User: The target is the DUF1737 domain-containing protein from Gibbsiella quercinecans, with this sequence: MKAYRYITGPDDAEFCQRITKLLNNGWEIAGPATLTFDTERKRVICGQPITKEISSLEYTDDVDLNAI

The starting design is a 93-residue minibinder: GPSGEEVPPEELVERIKFLSDFLVEVAKQVPYESPEEVEENAANNARVFTKAAKEAPPEVAAKIYALIAKFRAKFAEIAKEVEERVKAAGGSG

Structure prediction before any mutation:
């Protein structure tokens, strides 16, 4: 199974740490990041698509994508 | 959380520097299909950073524009690498 997640967050170290932790847990970059500017808070918001190959698992609605 | 909290201008420069460096490293792992896709992604991201610069005081904006220039230069290097990779995969077919 190839799992997909789209991780979003502001332009802070916590967001980058979340992505890095997922990459260290077998997730891979699936495509380019998308950005928007939050004019109210004056900060950049980033979305980063990631994927993970799980050869021993078939997808069902019961799969917890946060646990793999 | 506090929906009205505004990021200070000097912190914004540091945030954009950190994020732009991170995005350059991420882009090296993106499965780009063409150098044109790399440049389009760079342009779209640069447009968002430019909007941030336009919202900032002039001294801060100048720093953000310098970061944008560095960001674009690094994506141009990635575009060259992608071009070579695509040409190698496409071979003389």
């Amino acid at each position: 199974m190839k799992a997909y997640r789209y991780i979003t967050g502001p332009d802070d170290a916590e967001f980058c740490q979340r992505i890095t932790k997922l990459l260290n847990n077998g997730w891979e970059i699936a495509g380019p990041a998308t950005l928007t500017f939050d004019t109210e808070r004056k900060r950049v918001i980033c979305g980063q698509p990631i994927t993970k190959e799980i050869s021993s698992l078939e997808y069902t609605d019961d799969v917890d994508l946060n646990a793999i | 959380g506090p929906s009205g909290e505004e990021v200070p201008p000097e912190e914004l420069v540091e945030r954009i520097k950190f994020l732009s460096d991170f995005l350059v490293e991420v882009a090296k792992q993106v499965p780009y299909e063409s150098p044109e896709e790399v440049e389009e992604n760079a342009a779209n991201n640069a447009r968002v950073f430019t909007k941030a610069a336009k919202e900032a005081p002039p001294e801060v904006a100048a720093k953000i524009y310098a970061l944008i220039a560095k960001f674009r230069a690094k994506f141009a290097e990635i575009a060259k690498e992608v071009e070579e990779r695509v040409k190698a995969a496409g071979g003389s077919g």

How does it sit on the target?

Reply: The structures and binding effects here are all computational predictions, with nothing measured. The binder's first helix lies against the target's Asp11, a helical patch of Ala13, Cys16 and Ile19, and Ile29. Its second helix covers the strand residues Leu35, Thr36, Phe37 and Val44. Near the binder's N terminus, Val7 forms a backbone hydrogen bond with the target's Arg41.

User: The mutations are all in the binder. For the first round, say whether Phe18→Leu hurts or helps binding.

Reply: It is predicted to help. Leucine touches the target's Ala13 and Cys16, as phenylalanine does, while the binder's Tyr32 loses contact with the target's Pro32. The contacts don't explain the gain, though leucine may fit this patch more comfortably than a rigid ring. This variant becomes the current lead.

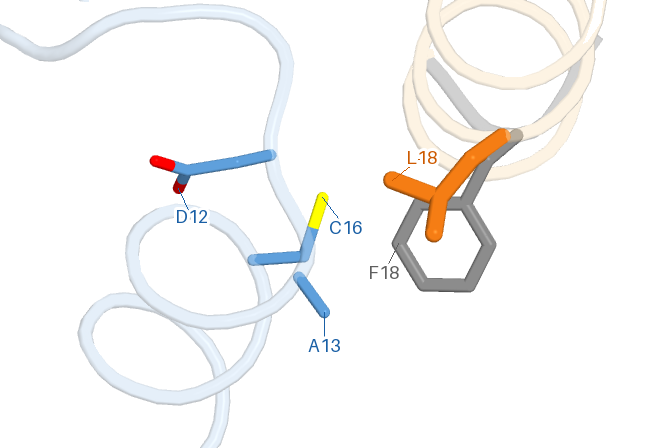
Phe18→Leu beside the target's Asp12, Ala13 and Cys16, with the old side chain gray, the new one orange and target residues blue. The close-ups each come from a single predicted structure, whose polar contacts are dashed; some don't hold up in repeat predictions, and the text doesn't count them.

User: After Phe22→Thr, does the binder bind more or less avidly?

Reply: Much less avidly, the prediction suggests. Phe22, in the first helix, rests on the target's Cys16 and Ile19, and with threonine no reliable bound arrangement emerges. A short, polar side chain probably cannot cover that hydrophobic surface.

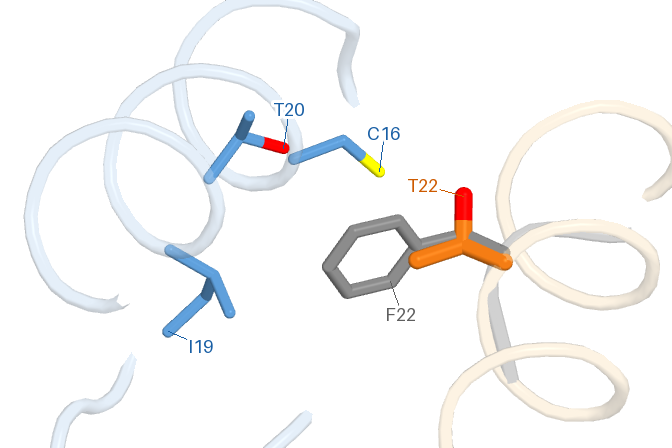
Phe22→Thr with the target's Cys16, Ile19 and Thr20.

User: Is the Asn45→Asp variant a stronger binder?

Reply: Yes, it is predicted to be stronger. Both side chains lie against the target's Leu35 from the second helix. The binder's Gly4 gains a backbone hydrogen bond to the target's Arg41, while Val30 leaves the target's Ile29 and Asn41 loses its bond to the backbone of Ala33. These mixed shifts offer no clear cause. Asp45 joins Leu18 in the current lead.

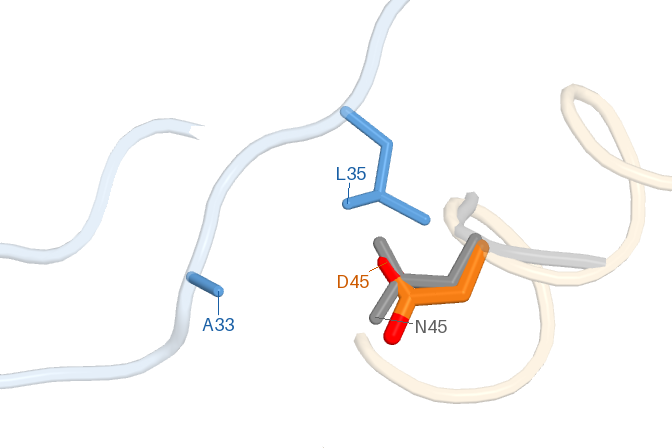
Asn45→Asp with the target's Ala33 and Leu35.

User: Does Leu18→Ile hurt or help?

Reply: It hurts predicted binding. In the current lead, Leu18 reaches the target's Asp12, Ala13 and Cys16, but isoleucine keeps only Ala13. Branching next to the backbone likely puts its bulk in the wrong place.

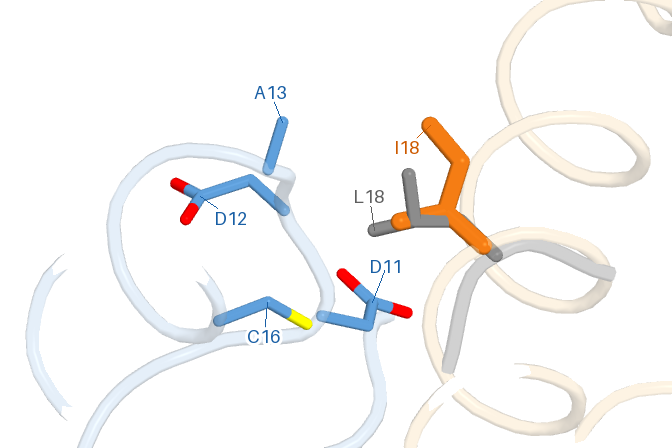
Leu18→Ile with the target's Asp11, Asp12, Ala13 and Cys16.

User: After Leu18→Lys, is binding more or less avid?

Reply: Far less avid, by the modelling. Lysine finds no lasting contact, despite the target's nearby aspartates, and the binder's Arg15 loses its hydrogen bond to the backbone of the target's Asp11. The site seems to favor nonpolar packing over a flexible charge.

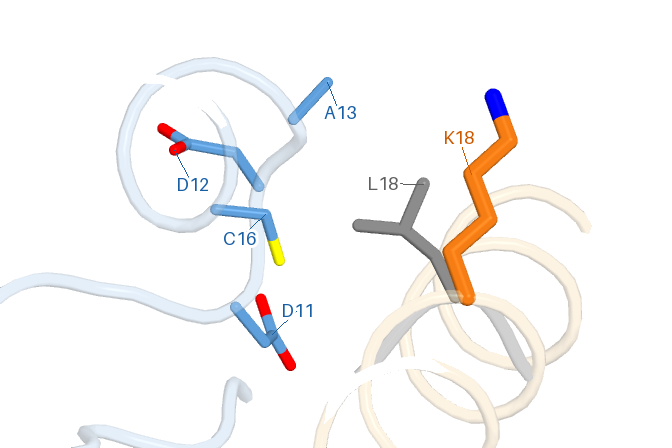
Leu18→Lys with the target's Asp11, Asp12, Ala13 and Cys16.

User: Is the Leu18→Ile/Ala56→Arg variant a stronger binder?

Reply: No, it is expected to be much weaker. Ile18 again touches only the target's Ala13. In a loop where alanine has no stable contact, Arg56 hydrogen-bonds to the backbone of the target's Lys42, but the binder's Gly4 and Val7 lose their backbone bonds to Arg41. The pair fares worse than Ile18 alone, so arginine may add to the cost by unsettling the N-terminal segment.

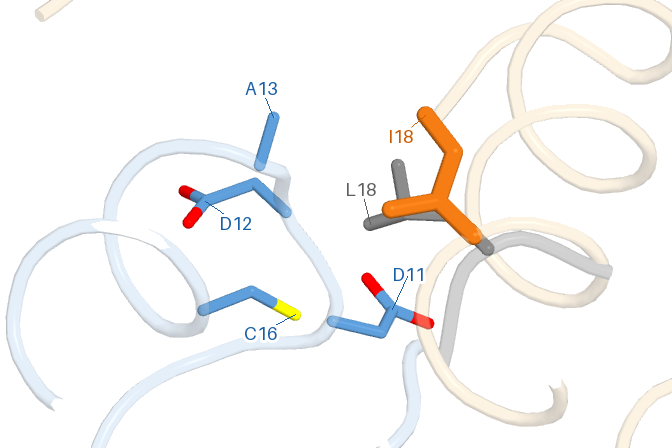
Leu18→Ile, from the paired mutation, with the target's Asp11, Asp12, Ala13 and Cys16.

User: Say whether Phe22→Trp hurts or helps.

Reply: It hurts badly in the prediction. Tryptophan still meets the target's Cys16 and Ile19, and the binder's Val30 regains Ile29, but Leu18 slips off Asp12. Those small changes hardly explain such a drop. Perhaps the larger ring shifts the helix, which, alongside the threonine result, suggests a site matched to phenylalanine's size.

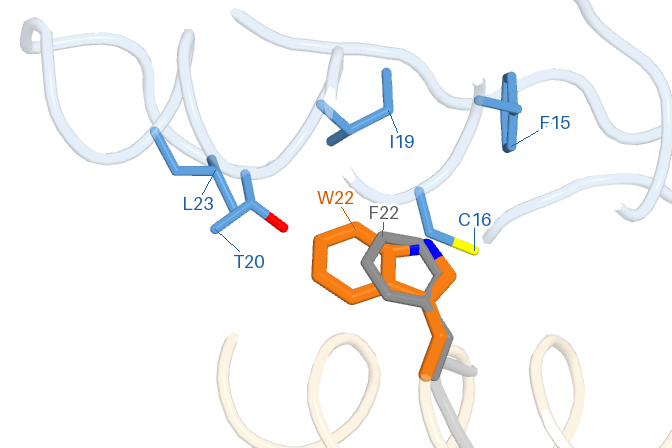
Phe22→Trp with the target's Phe15, Cys16, Ile19, Thr20 and Leu23.

User: After Val48→Tyr, does it bind more or less avidly?

Reply: Much less avidly, it seems, and no convincing complex is predicted. Val48, in the second helix, nestles among the target's Leu35, Thr36, Phe37 and Val44. There is probably no room there for a tyrosine ring.

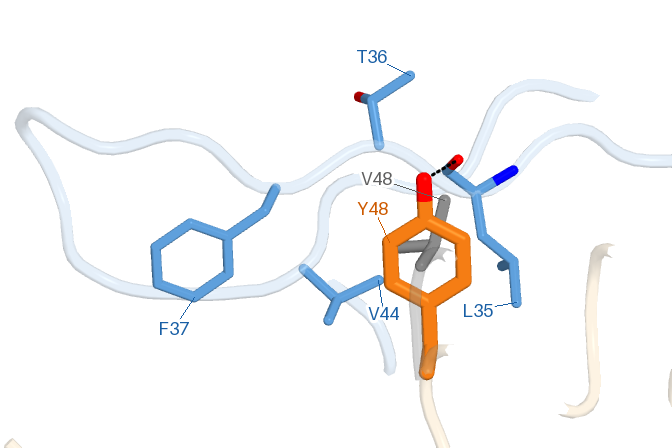
Val48→Tyr with the target's Leu35, Thr36, Phe37 and Val44.

User: Is the Arg15→Tyr variant stronger?

Reply: No, it is computed to be far weaker. From the first helix, Arg15 forms a salt bridge with the target's Asp11 and a hydrogen bond to its backbone. Tyrosine merely leans on Asp11 and Asp12. The binder also loses Gly4's bond to Arg41 and Leu18's contact with Cys16. The charge pairing apparently outweighs any repulsion between Arg15 and the target's nearby Arg43.

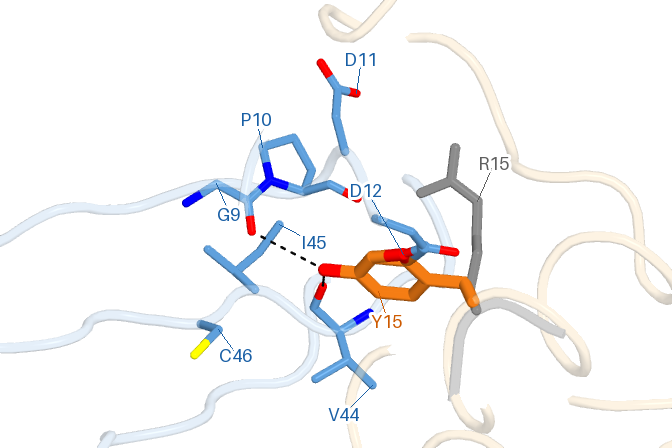
Arg15→Tyr with target residues including Asp11, Asp12, Val44 and Cys46.

User: Does Lys51→Glu hurt or help?

Reply: Neither, as predicted. Both side chains rest on the target's Phe37 from the second helix, and the binder's Val30 picks up Ile29. The contact likely uses the side chain's carbon stem, leaving the charge unimportant. The current lead keeps lysine.

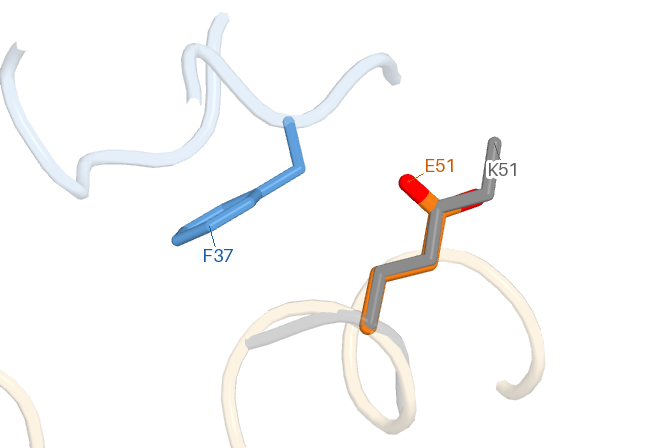
Lys51→Glu with the target's Phe37.

User: After Phe49→Leu, is binding more or less avid?

Reply: Less avid, in the model. Phe49, also in the second helix, spans the target's Leu35 and Val44, whereas leucine reaches only Leu35. The binder's Val48 loses Val44 too, and Gly4's bond to Arg41 goes. The ring's reach seems to keep this hydrophobic cluster together.

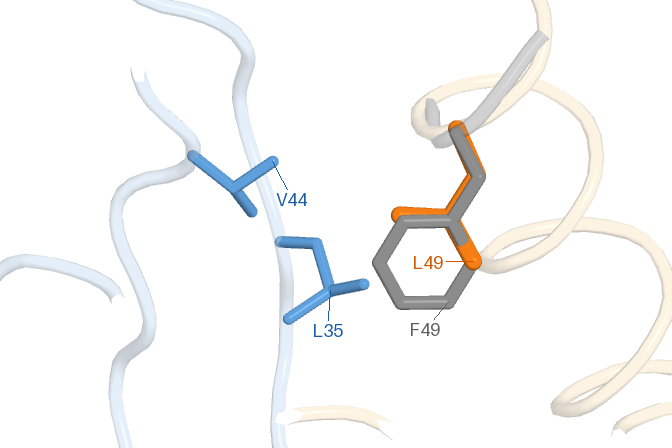
Phe49→Leu with the target's Leu35 and Val44.

User: Is the Leu23→Met variant a stronger binder?

Reply: No, it is expected to bind about as well. Methionine keeps this first-helix position against the target's Leu35, plausibly because it is similarly sized and nonpolar. The binder's Val30 gains Ile29, while Gly4 loses its bond to Arg41 and Leu18 leaves Cys16. Leucine stays.

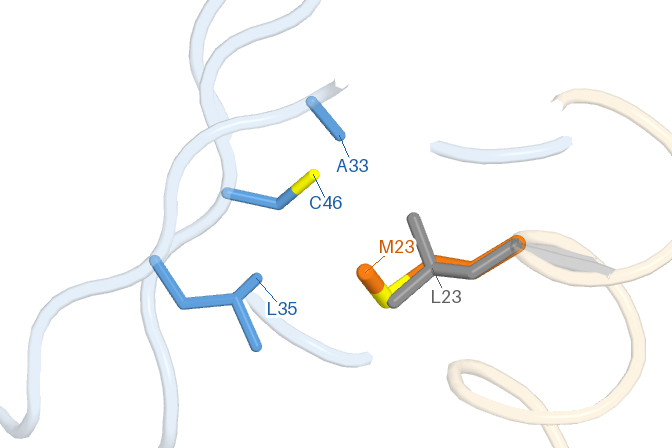
Leu23→Met with the target's Ala33, Leu35 and Cys46.

User: Say whether Glu55→Phe/Phe75→His hurts or helps.

Reply: It helps, according to the prediction. Glu55, at the end of the second helix, touches the target's Phe37 and forms a salt bridge with Lys42. Phenylalanine gives up that bridge and packs against Phe37, Thr39 and Lys42, while the binder's Gly4 loses its bond to Arg41. Position 75, in the third helix, has no persistent target contact before or after. Broader packing at 55 is a plausible reason, but neither mutation is tested alone, so the credit goes to the pair. Both enter the current lead.

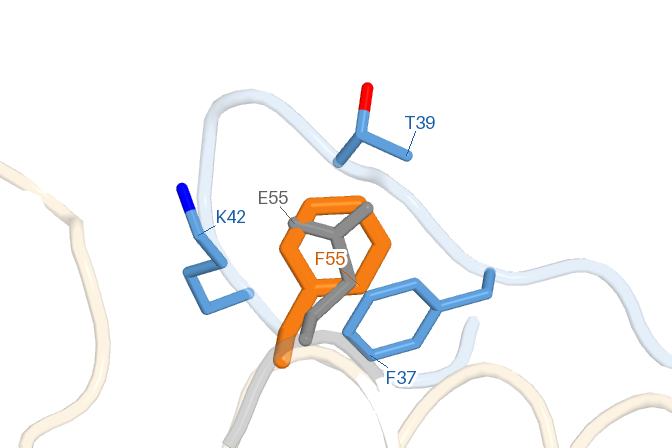
Glu55→Phe with the target's Phe37, Thr39 and Lys42.

User: After Gln29→Tyr, does it bind more or less avidly?

Reply: Apparently neither; predicted binding looks unchanged. Either residue contacts the target's Ile29 from the end of the first helix, so the ring finds no new partner. The binder's Glu6 loses a salt bridge with the target's Lys42. Glutamine is retained.

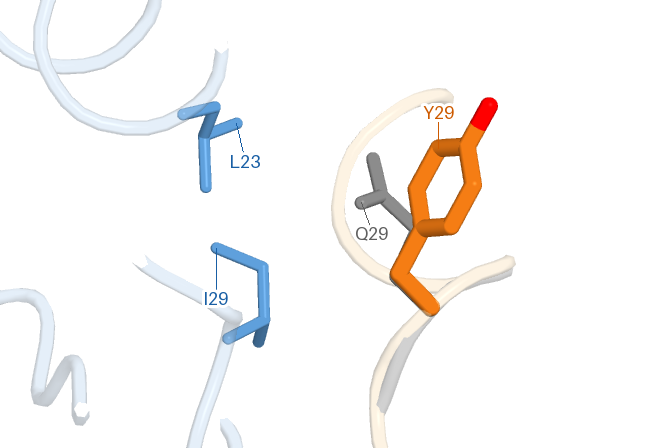
Gln29→Tyr with the target's Leu23 and Ile29.

User: Is the Leu18→Ala variant stronger?

Reply: No, it is predicted to be much weaker. The contacts with the target's Asp12, Ala13 and Cys16 all vanish, presumably because a methyl group is too short. Shrinking this position evidently pays only as far as leucine.

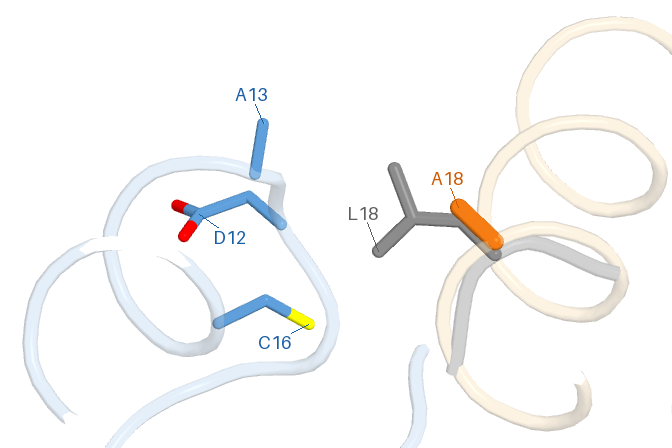
Leu18→Ala with the target's Asp12, Ala13 and Cys16.

User: Does Gln29→Tyr/Ser92→Gly hurt or help?

Reply: Neither, in the modelling. Tyr29 again touches the target's Ile29, and the binder's Glu6 again loses its salt bridge. Position 92, in the C-terminal tail, holds no contact as serine or glycine and appears to add nothing. The current lead stands.

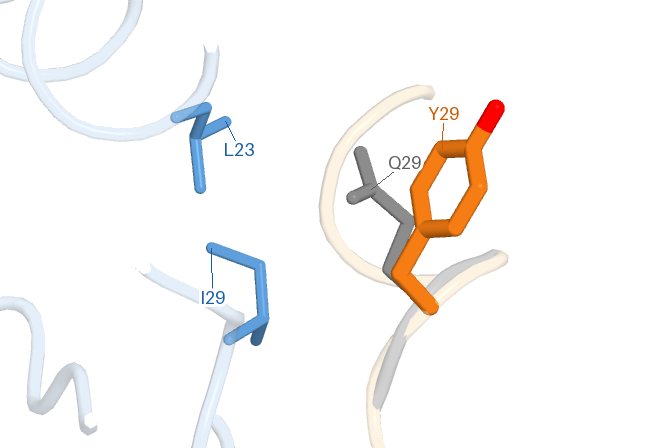
Gln29→Tyr, from the paired mutation, with the target's Leu23 and Ile29.

User: Which design is best overall?

Reply: The one carrying Phe18→Leu/Asn45→Asp/Glu55→Phe/Phe75→His. It is predicted to bind far better than the start, with a confidently modelled interface. Its sequence is: GPSGEEVPPEELVERIKLLSDFLVEVAKQVPYESPEEVEENAANDARVFTKAAKFAPPEVAAKIYALIAKFRAKHAEIAKEVEERVKAAGGSG

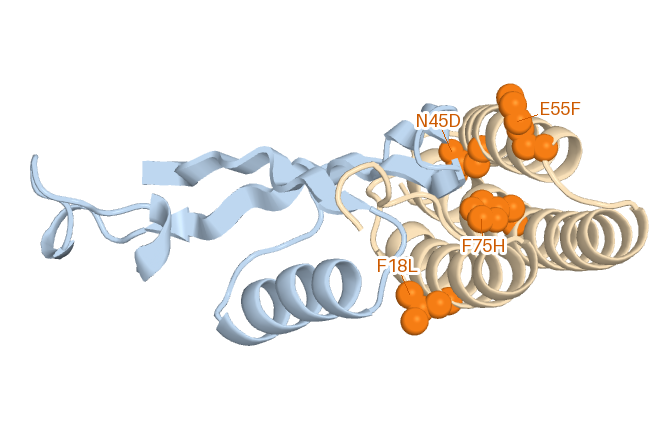
The whole final complex, with the target pale blue, the binder pale orange and the side chains that differ from the start as orange spheres.

User: What does this target want from a binder?

Reply: The predictions favor closely fitted hydrophobic side chains on two helices. Against the target's helical patch, they prefer leucine at binder position 18 and phenylalanine at 22. Against the strands around Leu35 and Val44, they prefer compact Val48 beside aromatic Phe49. Arg15 supplies a positive charge for the target's Asp11, and Val7 pairs with the backbone of Arg41.

Aspartate at 45 is favored for unclear reasons, and Phe55 is supported only together with His75. Positions 23, 29 and 51 tolerate the substitutions tried, without gain.

The predictions argue against isoleucine, lysine or alanine at 18, threonine or tryptophan at 22, a bulky ring at 48, a shorter side chain at 49, and trading Arg15's charge for a ring. Arginine at 56 looks doubtful too, though it appears only alongside Ile18.